Side-chain swaps in a minibinder against an Arcticibacter protein

Target sequence: MIIGIAIQENVLYSRIHRQFGRCPWFAIYDSSSDELTYVKNAEQDSVKDAGLNVASMLIAEGVTKVVAGRFGILTADYLREQRVQMIIPLKDEMTLEGLLENINPARVSKQKL

Starting binder, 87 residues: GFFSSADYWKNPQLPPGGLFFDPKNNLLVLLPPTKEFERNLDKIKKFLEKHPEEFEKIAEEINKKAEEGADPEELQKELVEAIMKAQ

Predicted complex (target, then binder):
Amino acid sequence: MIIGIAIQENVLYSRIHRQFGRCPWFAIYDSSSDELTYVKNAEQDSVKDAGLNVASMLIAEGVTKVVAGRFGILTADYLREQRVQMIIPLKDEMTLEGLLENINPARVSKQKL
Amino acid sequence: GFFSSADYWKNPQLPPGGLFFDPKNNLLVLLPPTKEFERNLDKIKKFLEKHPEEFEKIAEEINKKAEEGADPEELQKELVEAIMKAQ
């Protein structure tokens, strides 16, 4: 299962970014393989349609769930039509590492070994 | 319930009501936000910060209705109304 995560920095301690289409980076996480890839957001500074273009790009990568602090209405409608689940962390201190441990609890066990 | 904190990451399908709240991790899983929800998202976050136990009670009621298939737009309105009423 592939999850697209809007983040502020390309590191595990990064906070989840507040805006889906305007984040500097995405983490693309494959929960079945525990593979993590960082992708720079080419749409960060786009004049229009940043959220829609990002959503389309992530869907082409096989993403079925996205995480960000906020989604714009048009982008959210598109994601729903494409059956992509939207997840909003309600506390600003959520980190990428914390989210990944929630998704895959086995990560905590592996890190301690 | 079926949509506990662990289950929605493993389930490829959306929640039946299109809205689910994981109070353990403070995650909101949703179908598209309404304009009213979007306008009040910061207030919802602030309420959770100040009144986490009250928020959890509200979230449990919303989750129950979502599991029963309630309309996701109505659930978002109900969440906003409950937060505003409790202040």

The target is a dinitrogenase iron-molybdenum cofactor biosynthesis domain-containing protein from Arcticibacter, and the sequence may be just one domain of it. All structures and binding outcomes here are computed, and none has been measured.

The site centers on the target strand running from Q85 to P89. The binder's second strand lies alongside it, with N26, L28 and L30 making backbone hydrogen bonds to target L90, I88 and M86. On one side, W9 in the binder's first helix sits among target I3, V67, I87, L99 and I103. On the other, the binder's second helix offers E38 and D42 to target R70, while several binder side chains gather around target L90. Each step is compared with the baseline, meaning the best design up to that point.

1. L19I with P33L is predicted to improve binding. In the binder loop after the second strand, P33 touches only target A76, whereas leucine also reaches F71 and I73. Covering more of this hydrophobic patch is a plausible source of the gain. Position 19, in the first strand, has no steady target contact either way, although an indirect contribution is possible. Both swaps enter the baseline.

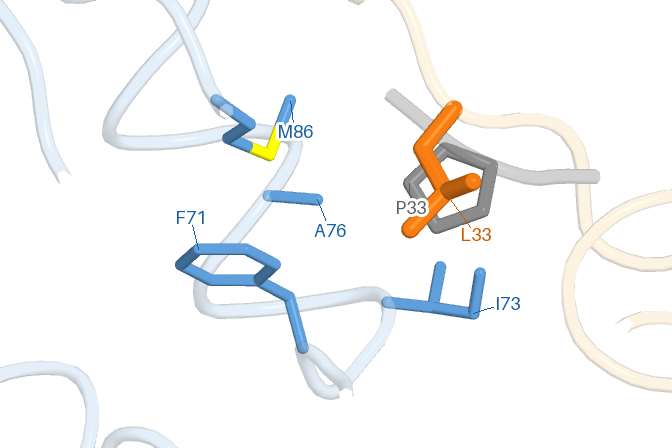
P33L beside target F71, I73, A76 and M86, with the old side chain in gray, the new one in orange and target residues in blue. Throughout, dashed lines are the polar contacts of just the one model drawn; some don't hold up in repeat predictions, and the text doesn't count them.

2. L33F plus L41I underperforms in silico by a wide margin. Phenylalanine keeps leucine's partners and adds target M86 and I88, so touching more residues is no guarantee of progress. In the second helix, I41 still meets target I88 but loses R70. The ring may crowd the patch, or the branched isoleucine may fit the helix poorly. Neither swap is kept.

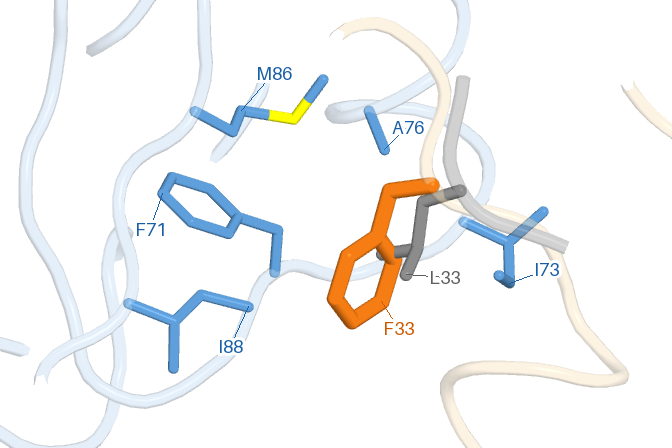
L33F with target F71, I73, A76, M86 and I88.

3. With F21E and D22E, both in the first strand, the binder is far less likely to bind, by the model. F21 rests against target L90, and glutamate gives that up. E22 gains contact with target M94 and a hydrogen bond to N102, but binder N25 loses its own bond to N102. Trading a hydrophobic ring for a charge probably costs more than this exchange returns. The baseline stands.

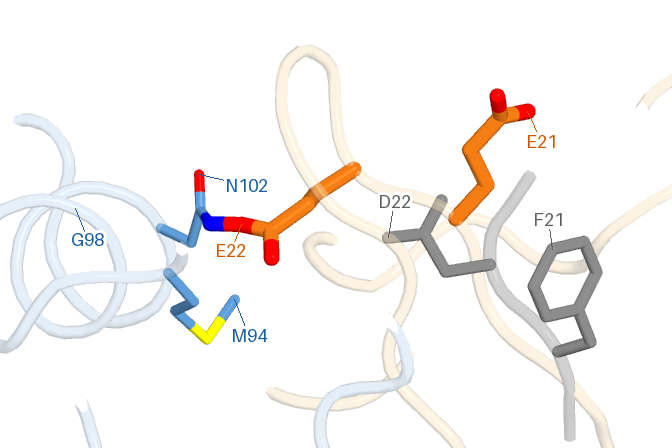
D22E and F21E near target M94, G98 and N102, with the old binder laid onto the new pose.

4. Pairing D22E with F55E is predicted to impair binding. This time E22 finds no steady partner, so its earlier bond to target N102 looks unreliable. F55, in the third helix, lies against target L90, while glutamate only grazes L90 and K91. Binder K45 and L48 lose contacts there too, suggesting that a charge unsettles this largely nonpolar cluster. The pair is dropped.

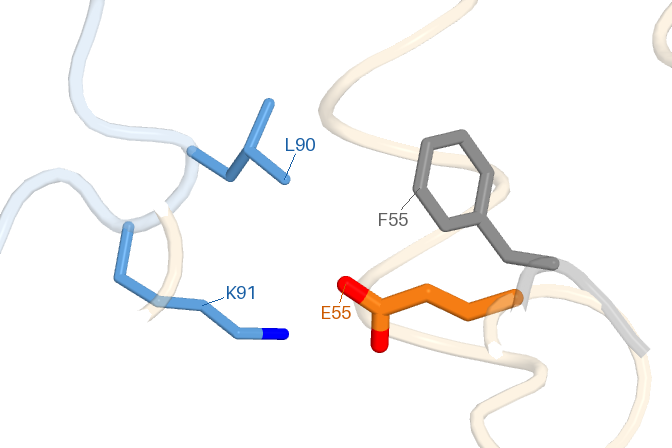
F55E next to target L90 and K91.

5. The F21Y and L41F variant is predicted to bind much worse. Y21 still touches target L90, and F41 still touches R70 and I88, so their contacts do little to explain it. Binder K45 does lose a hydrogen bond to the backbone of target G69. The added hydroxyl or larger ring may be hard to accommodate, and neither is carried forward.

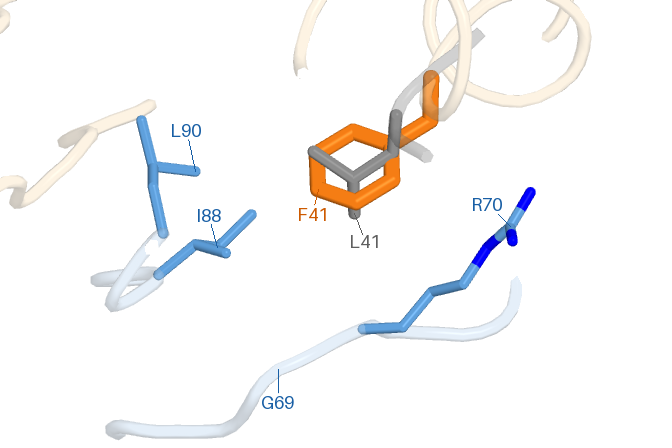
L41F among target G69, R70, I88 and L90.

6. P32Q together with K64R strongly outperforms the baseline in silico. In the loop, P32 only brushes target R80 and M86. Glutamine lies against R80 and hydrogen bonds to it, as its amide oxygen is well suited to do. Position 64, in the third helix, has no steady target contact before or after. Q32 is the likelier cause, but the binder's N-terminal region also shifts: Y8 bonds to target Q85, P12 settles against K65, and W9 exchanges I3, K65 and L99 for M1. This becomes the baseline.

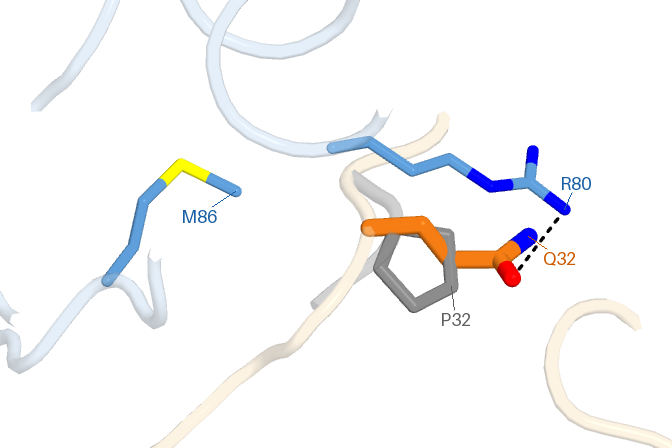
P32Q with target R80 and M86.

7. P12A and F55I leave predicted binding about the same. In the loop after the first helix, alanine loses proline's packing against target M1 and K65 but keeps the backbone hydrogen bonds to K65 and Q85. I55 no longer reaches target L90. This suggests that neither side-chain contact is essential, and that the trouble in step 4 may lie more with the added glutamate than the missing ring. The baseline is unchanged.

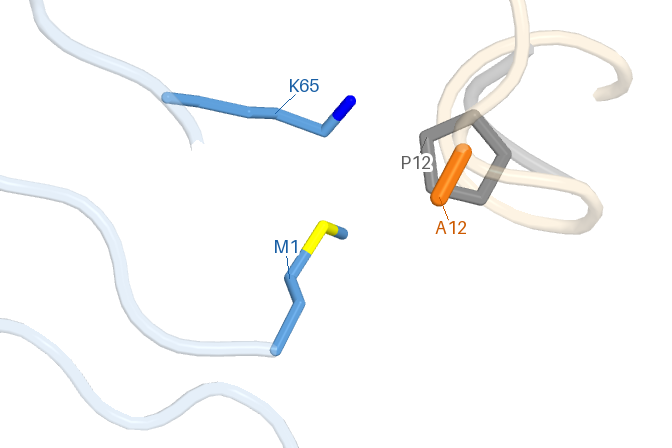
P12A beside target M1 and K65.

8. Combining L31Q with K45Y is predicted to impair binding severely. Loop residue L31 has only glancing contacts, and glutamine adds a hydrogen bond to target Q85, though binder Y8 loses its bond to that residue. In the second helix, K45 bonds to the backbone of target G69 and touches L90; tyrosine instead lies on R70 and bonds to the F71 backbone. The new bonds seem to come at the expense of a better arrangement. Both swaps are discarded.

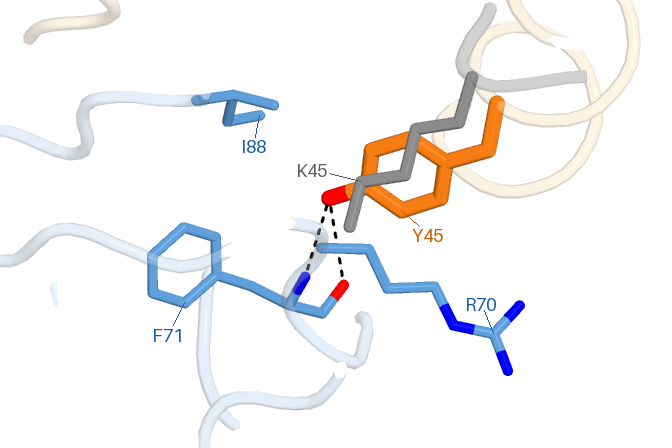
K45Y near target R70, F71 and I88, with the old binder laid onto the new pose.

9. With L28F and K45I, the design is about as likely to bind as the baseline, by the model. F28 preserves both the strand pairing with target I88 and the contact with L90. I45 stays against L90 but cannot hydrogen bond to target G69, so that bond appears dispensable. The swaps are tolerated but not adopted.

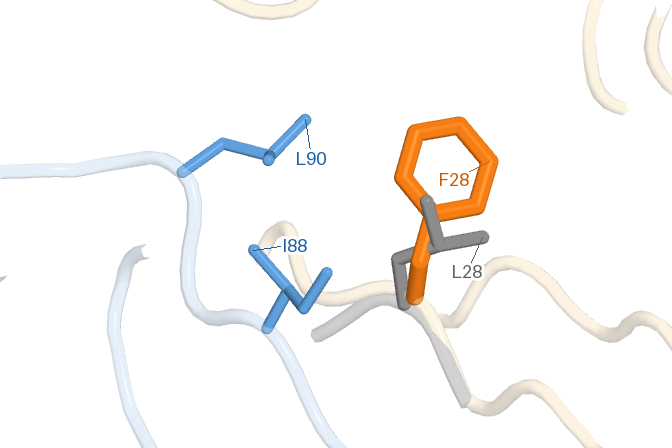
L28F against target I88 and L90.

10. W9L plus E38Y is predicted to bind far worse. W9 spans target M1, I87 and I103, while the smaller leucine reaches only I103. In the second helix, Y38 retains a backbone hydrogen bond to target R70 and contact with I73, but without a charge it loses the salt bridge to R70. Either loss could account for the drop, and the baseline stays.

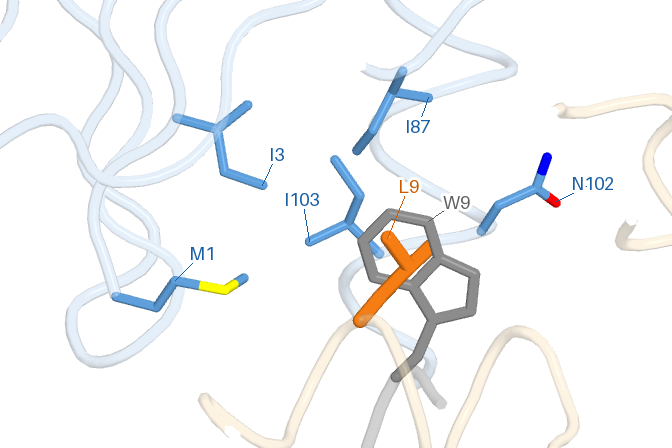
W9L with target M1, I3, I87, N102 and I103.

11. Trimming two leucines with L28A and L48A makes little difference in silico. A28 loses target L90 but still pairs with I88 through its backbone. A48, in the second helix, lets go of target L90 and K91, and binder F21 also comes away from L90. Full coverage of L90 therefore seems less important than the crowd around it suggests. The baseline keeps its leucines.

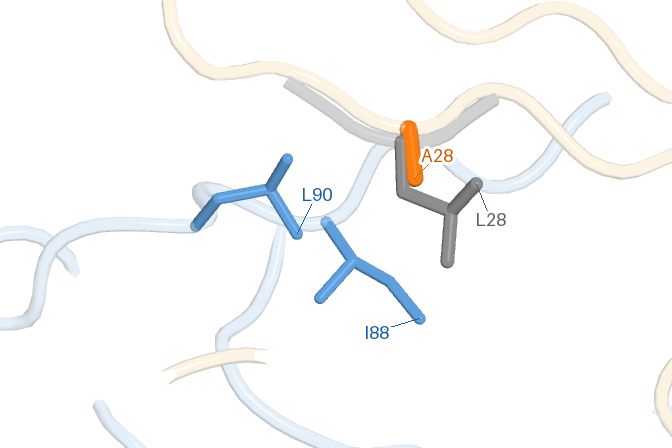
L28A near target I88 and L90.

12. V29T with D42E is predicted to bind about as well as the baseline. On the pairing strand, threonine resembles valine in shape and keeps target I87, though it loses Q85. The longer E42 holds the salt bridge to target R70 and adds another to R18. Binder K45 also ends up near R18, and that repulsion may offset the gain. Neither swap is retained.

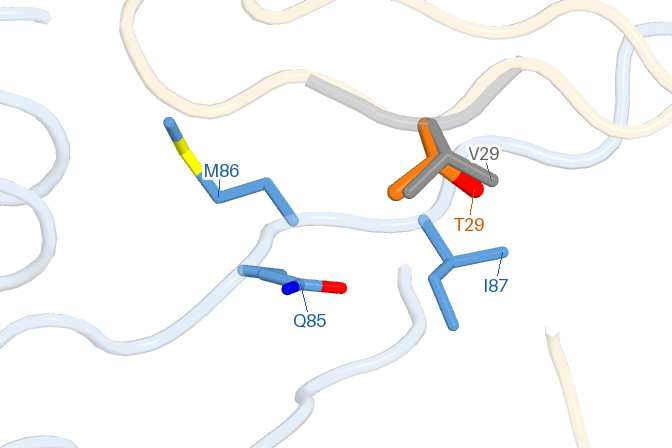
V29T alongside target Q85, M86 and I87.

13. Swapping in Y8E and K45L makes binding much less likely, by the model. In the first helix, Y8 both rests on and hydrogen bonds to target Q85, while glutamate makes no steady contact. L45 loses the bond to target G69 and only skims R70, I88 and L90. Since isoleucine also loses that bond in step 9 without apparent harm, Y8E is the stronger suspect, although leucine may simply fit less well. The pair is set aside.

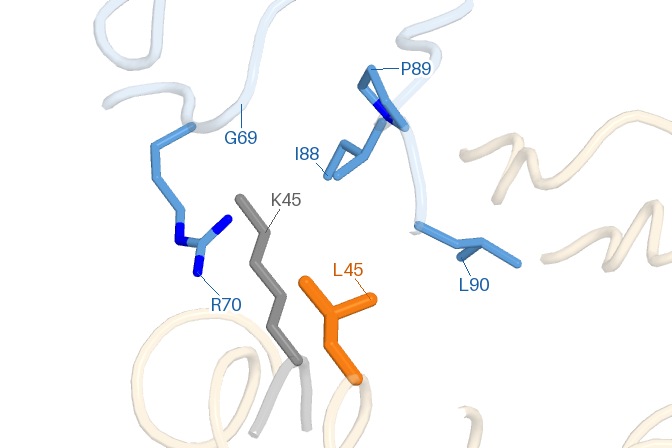
K45L with target G69, R70, I88, P89 and L90.

14. The neighboring loop swaps L31P and Q32W badly underperform in silico. Tryptophan still lies against target R80 but lacks glutamine's hydrogen bond, which fits the idea that this bond matters in step 6. P31 has only marginal contacts, like the leucine it replaces, yet proline restricts the backbone just past the pairing strand and could do its own damage. The baseline holds.

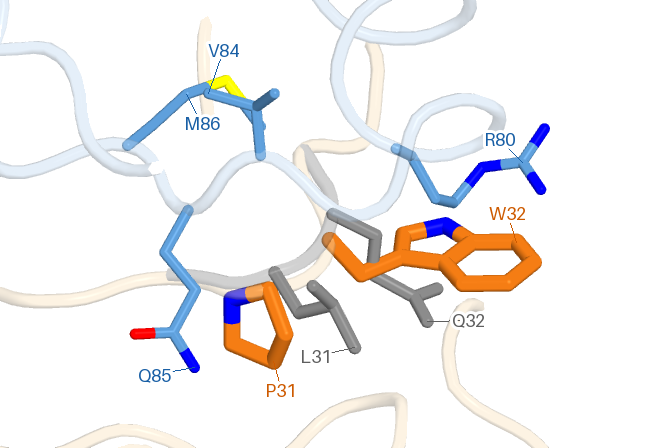
L31P and Q32W beside target R80, V84, Q85 and M86.

15. Y8N and L28Y together are predicted to impair binding sharply. Asparagine loses both of tyrosine's interactions with target Q85, and binder P12 again loses its packing on M1 and K65, as in step 13. Y28 keeps the contacts with target I88 and L90. The repeated pattern points toward position 8, but the new hydroxyl at 28 could also be unwelcome. Neither swap goes forward.

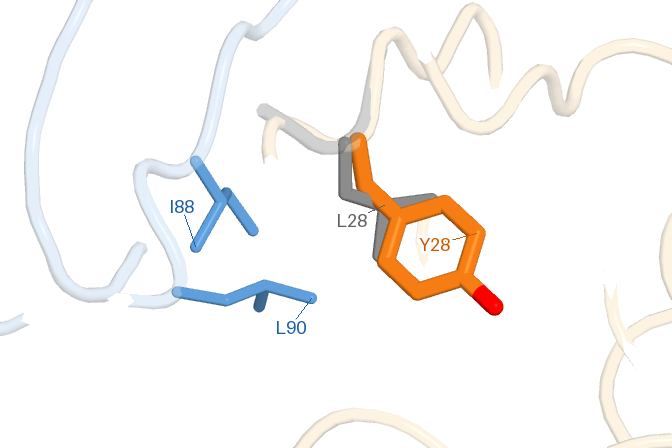
L28Y next to target I88 and L90.

16. The W9H and L30W variant is predicted to bind far worse. No reliable pose emerges, so its contacts cannot be read. Histidine is smaller and more polar than the tryptophan spanning target M1, I87 and I103. Position 30 pairs with the target M86 backbone, and a bulky side chain there might disturb the strand. Both explanations are conjecture, and the baseline is kept.

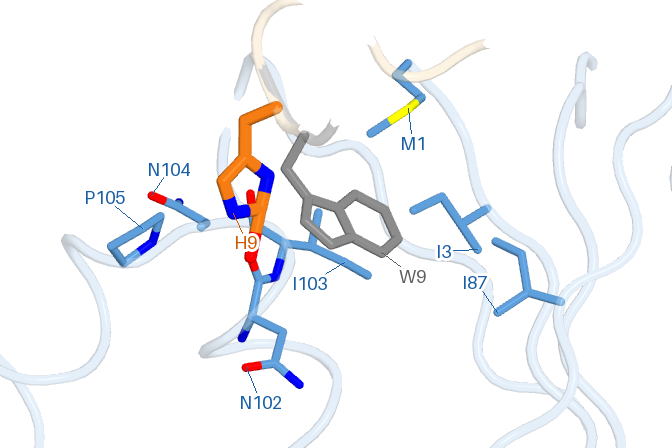
W9H with target M1, I3, I87, N102, I103, N104 and P105.

17. L28E with F55Y falls well short of the baseline in silico. E28 still pairs with target I88, and both new side chains still touch L90, so their contacts offer little explanation. Given that F28, A28 and I55 are tolerated, the likely problem is placing polar groups in nonpolar surroundings, possibly including the binder's own core. Both swaps are dropped.

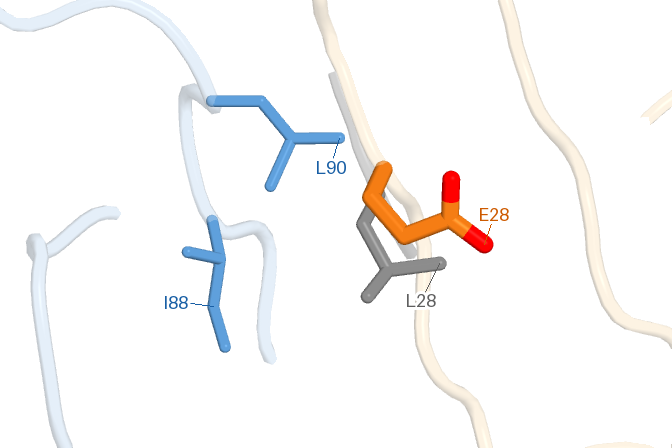
L28E beside target I88 and L90.

The best design overall comes from step 6 and carries L19I, P32Q, P33L and K64R. It is predicted to bind far better than the starting binder, and its interface is modelled with confidence.

Final binder: GFFSSADYWKNPQLPPGGIFFDPKNNLLVLLQLTKEFERNLDKIKKFLEKHPEEFEKIAEEINRKAEEGADPEELQKELVEAIMKAQ

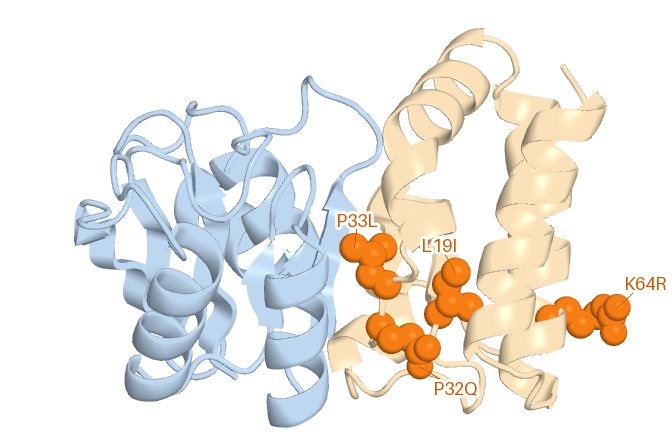
The whole final complex, with the target in pale blue, the binder in pale orange and side chains that differ from the start as orange spheres.

So what does this target want? Every step changes two residues, so the preferences at single positions are inferences. The predictions favor a binder strand at positions 26 to 30 that pairs with the backbone of target M86, I88 and L90. The loop just beyond it is where both improvements alter a direct contact: glutamine at 32 hydrogen bonds to target R80, and leucine at 33 covers F71, I73 and A76. At the other end, the predictions favor aromatic residues in the first helix, with Y8 on target Q85 and W9 across M1, I87 and I103. Around target R70, they favor keeping E38 and L41, with either acidic residue at 42.

Near target L90, character seems to matter more than size. Nonpolar replacements at binder positions 28, 48 and 55 are tolerated, while every variant placing glutamate or tyrosine at 21, 28 or 55 is predicted to bind worse. The predictions also argue against shrinking Y8 or W9, putting larger rings at 30, 32, 33 or 41, and replacing L31 with glutamine or proline. Above all, they give little reason to chase an extra contact if it displaces one the binder already makes.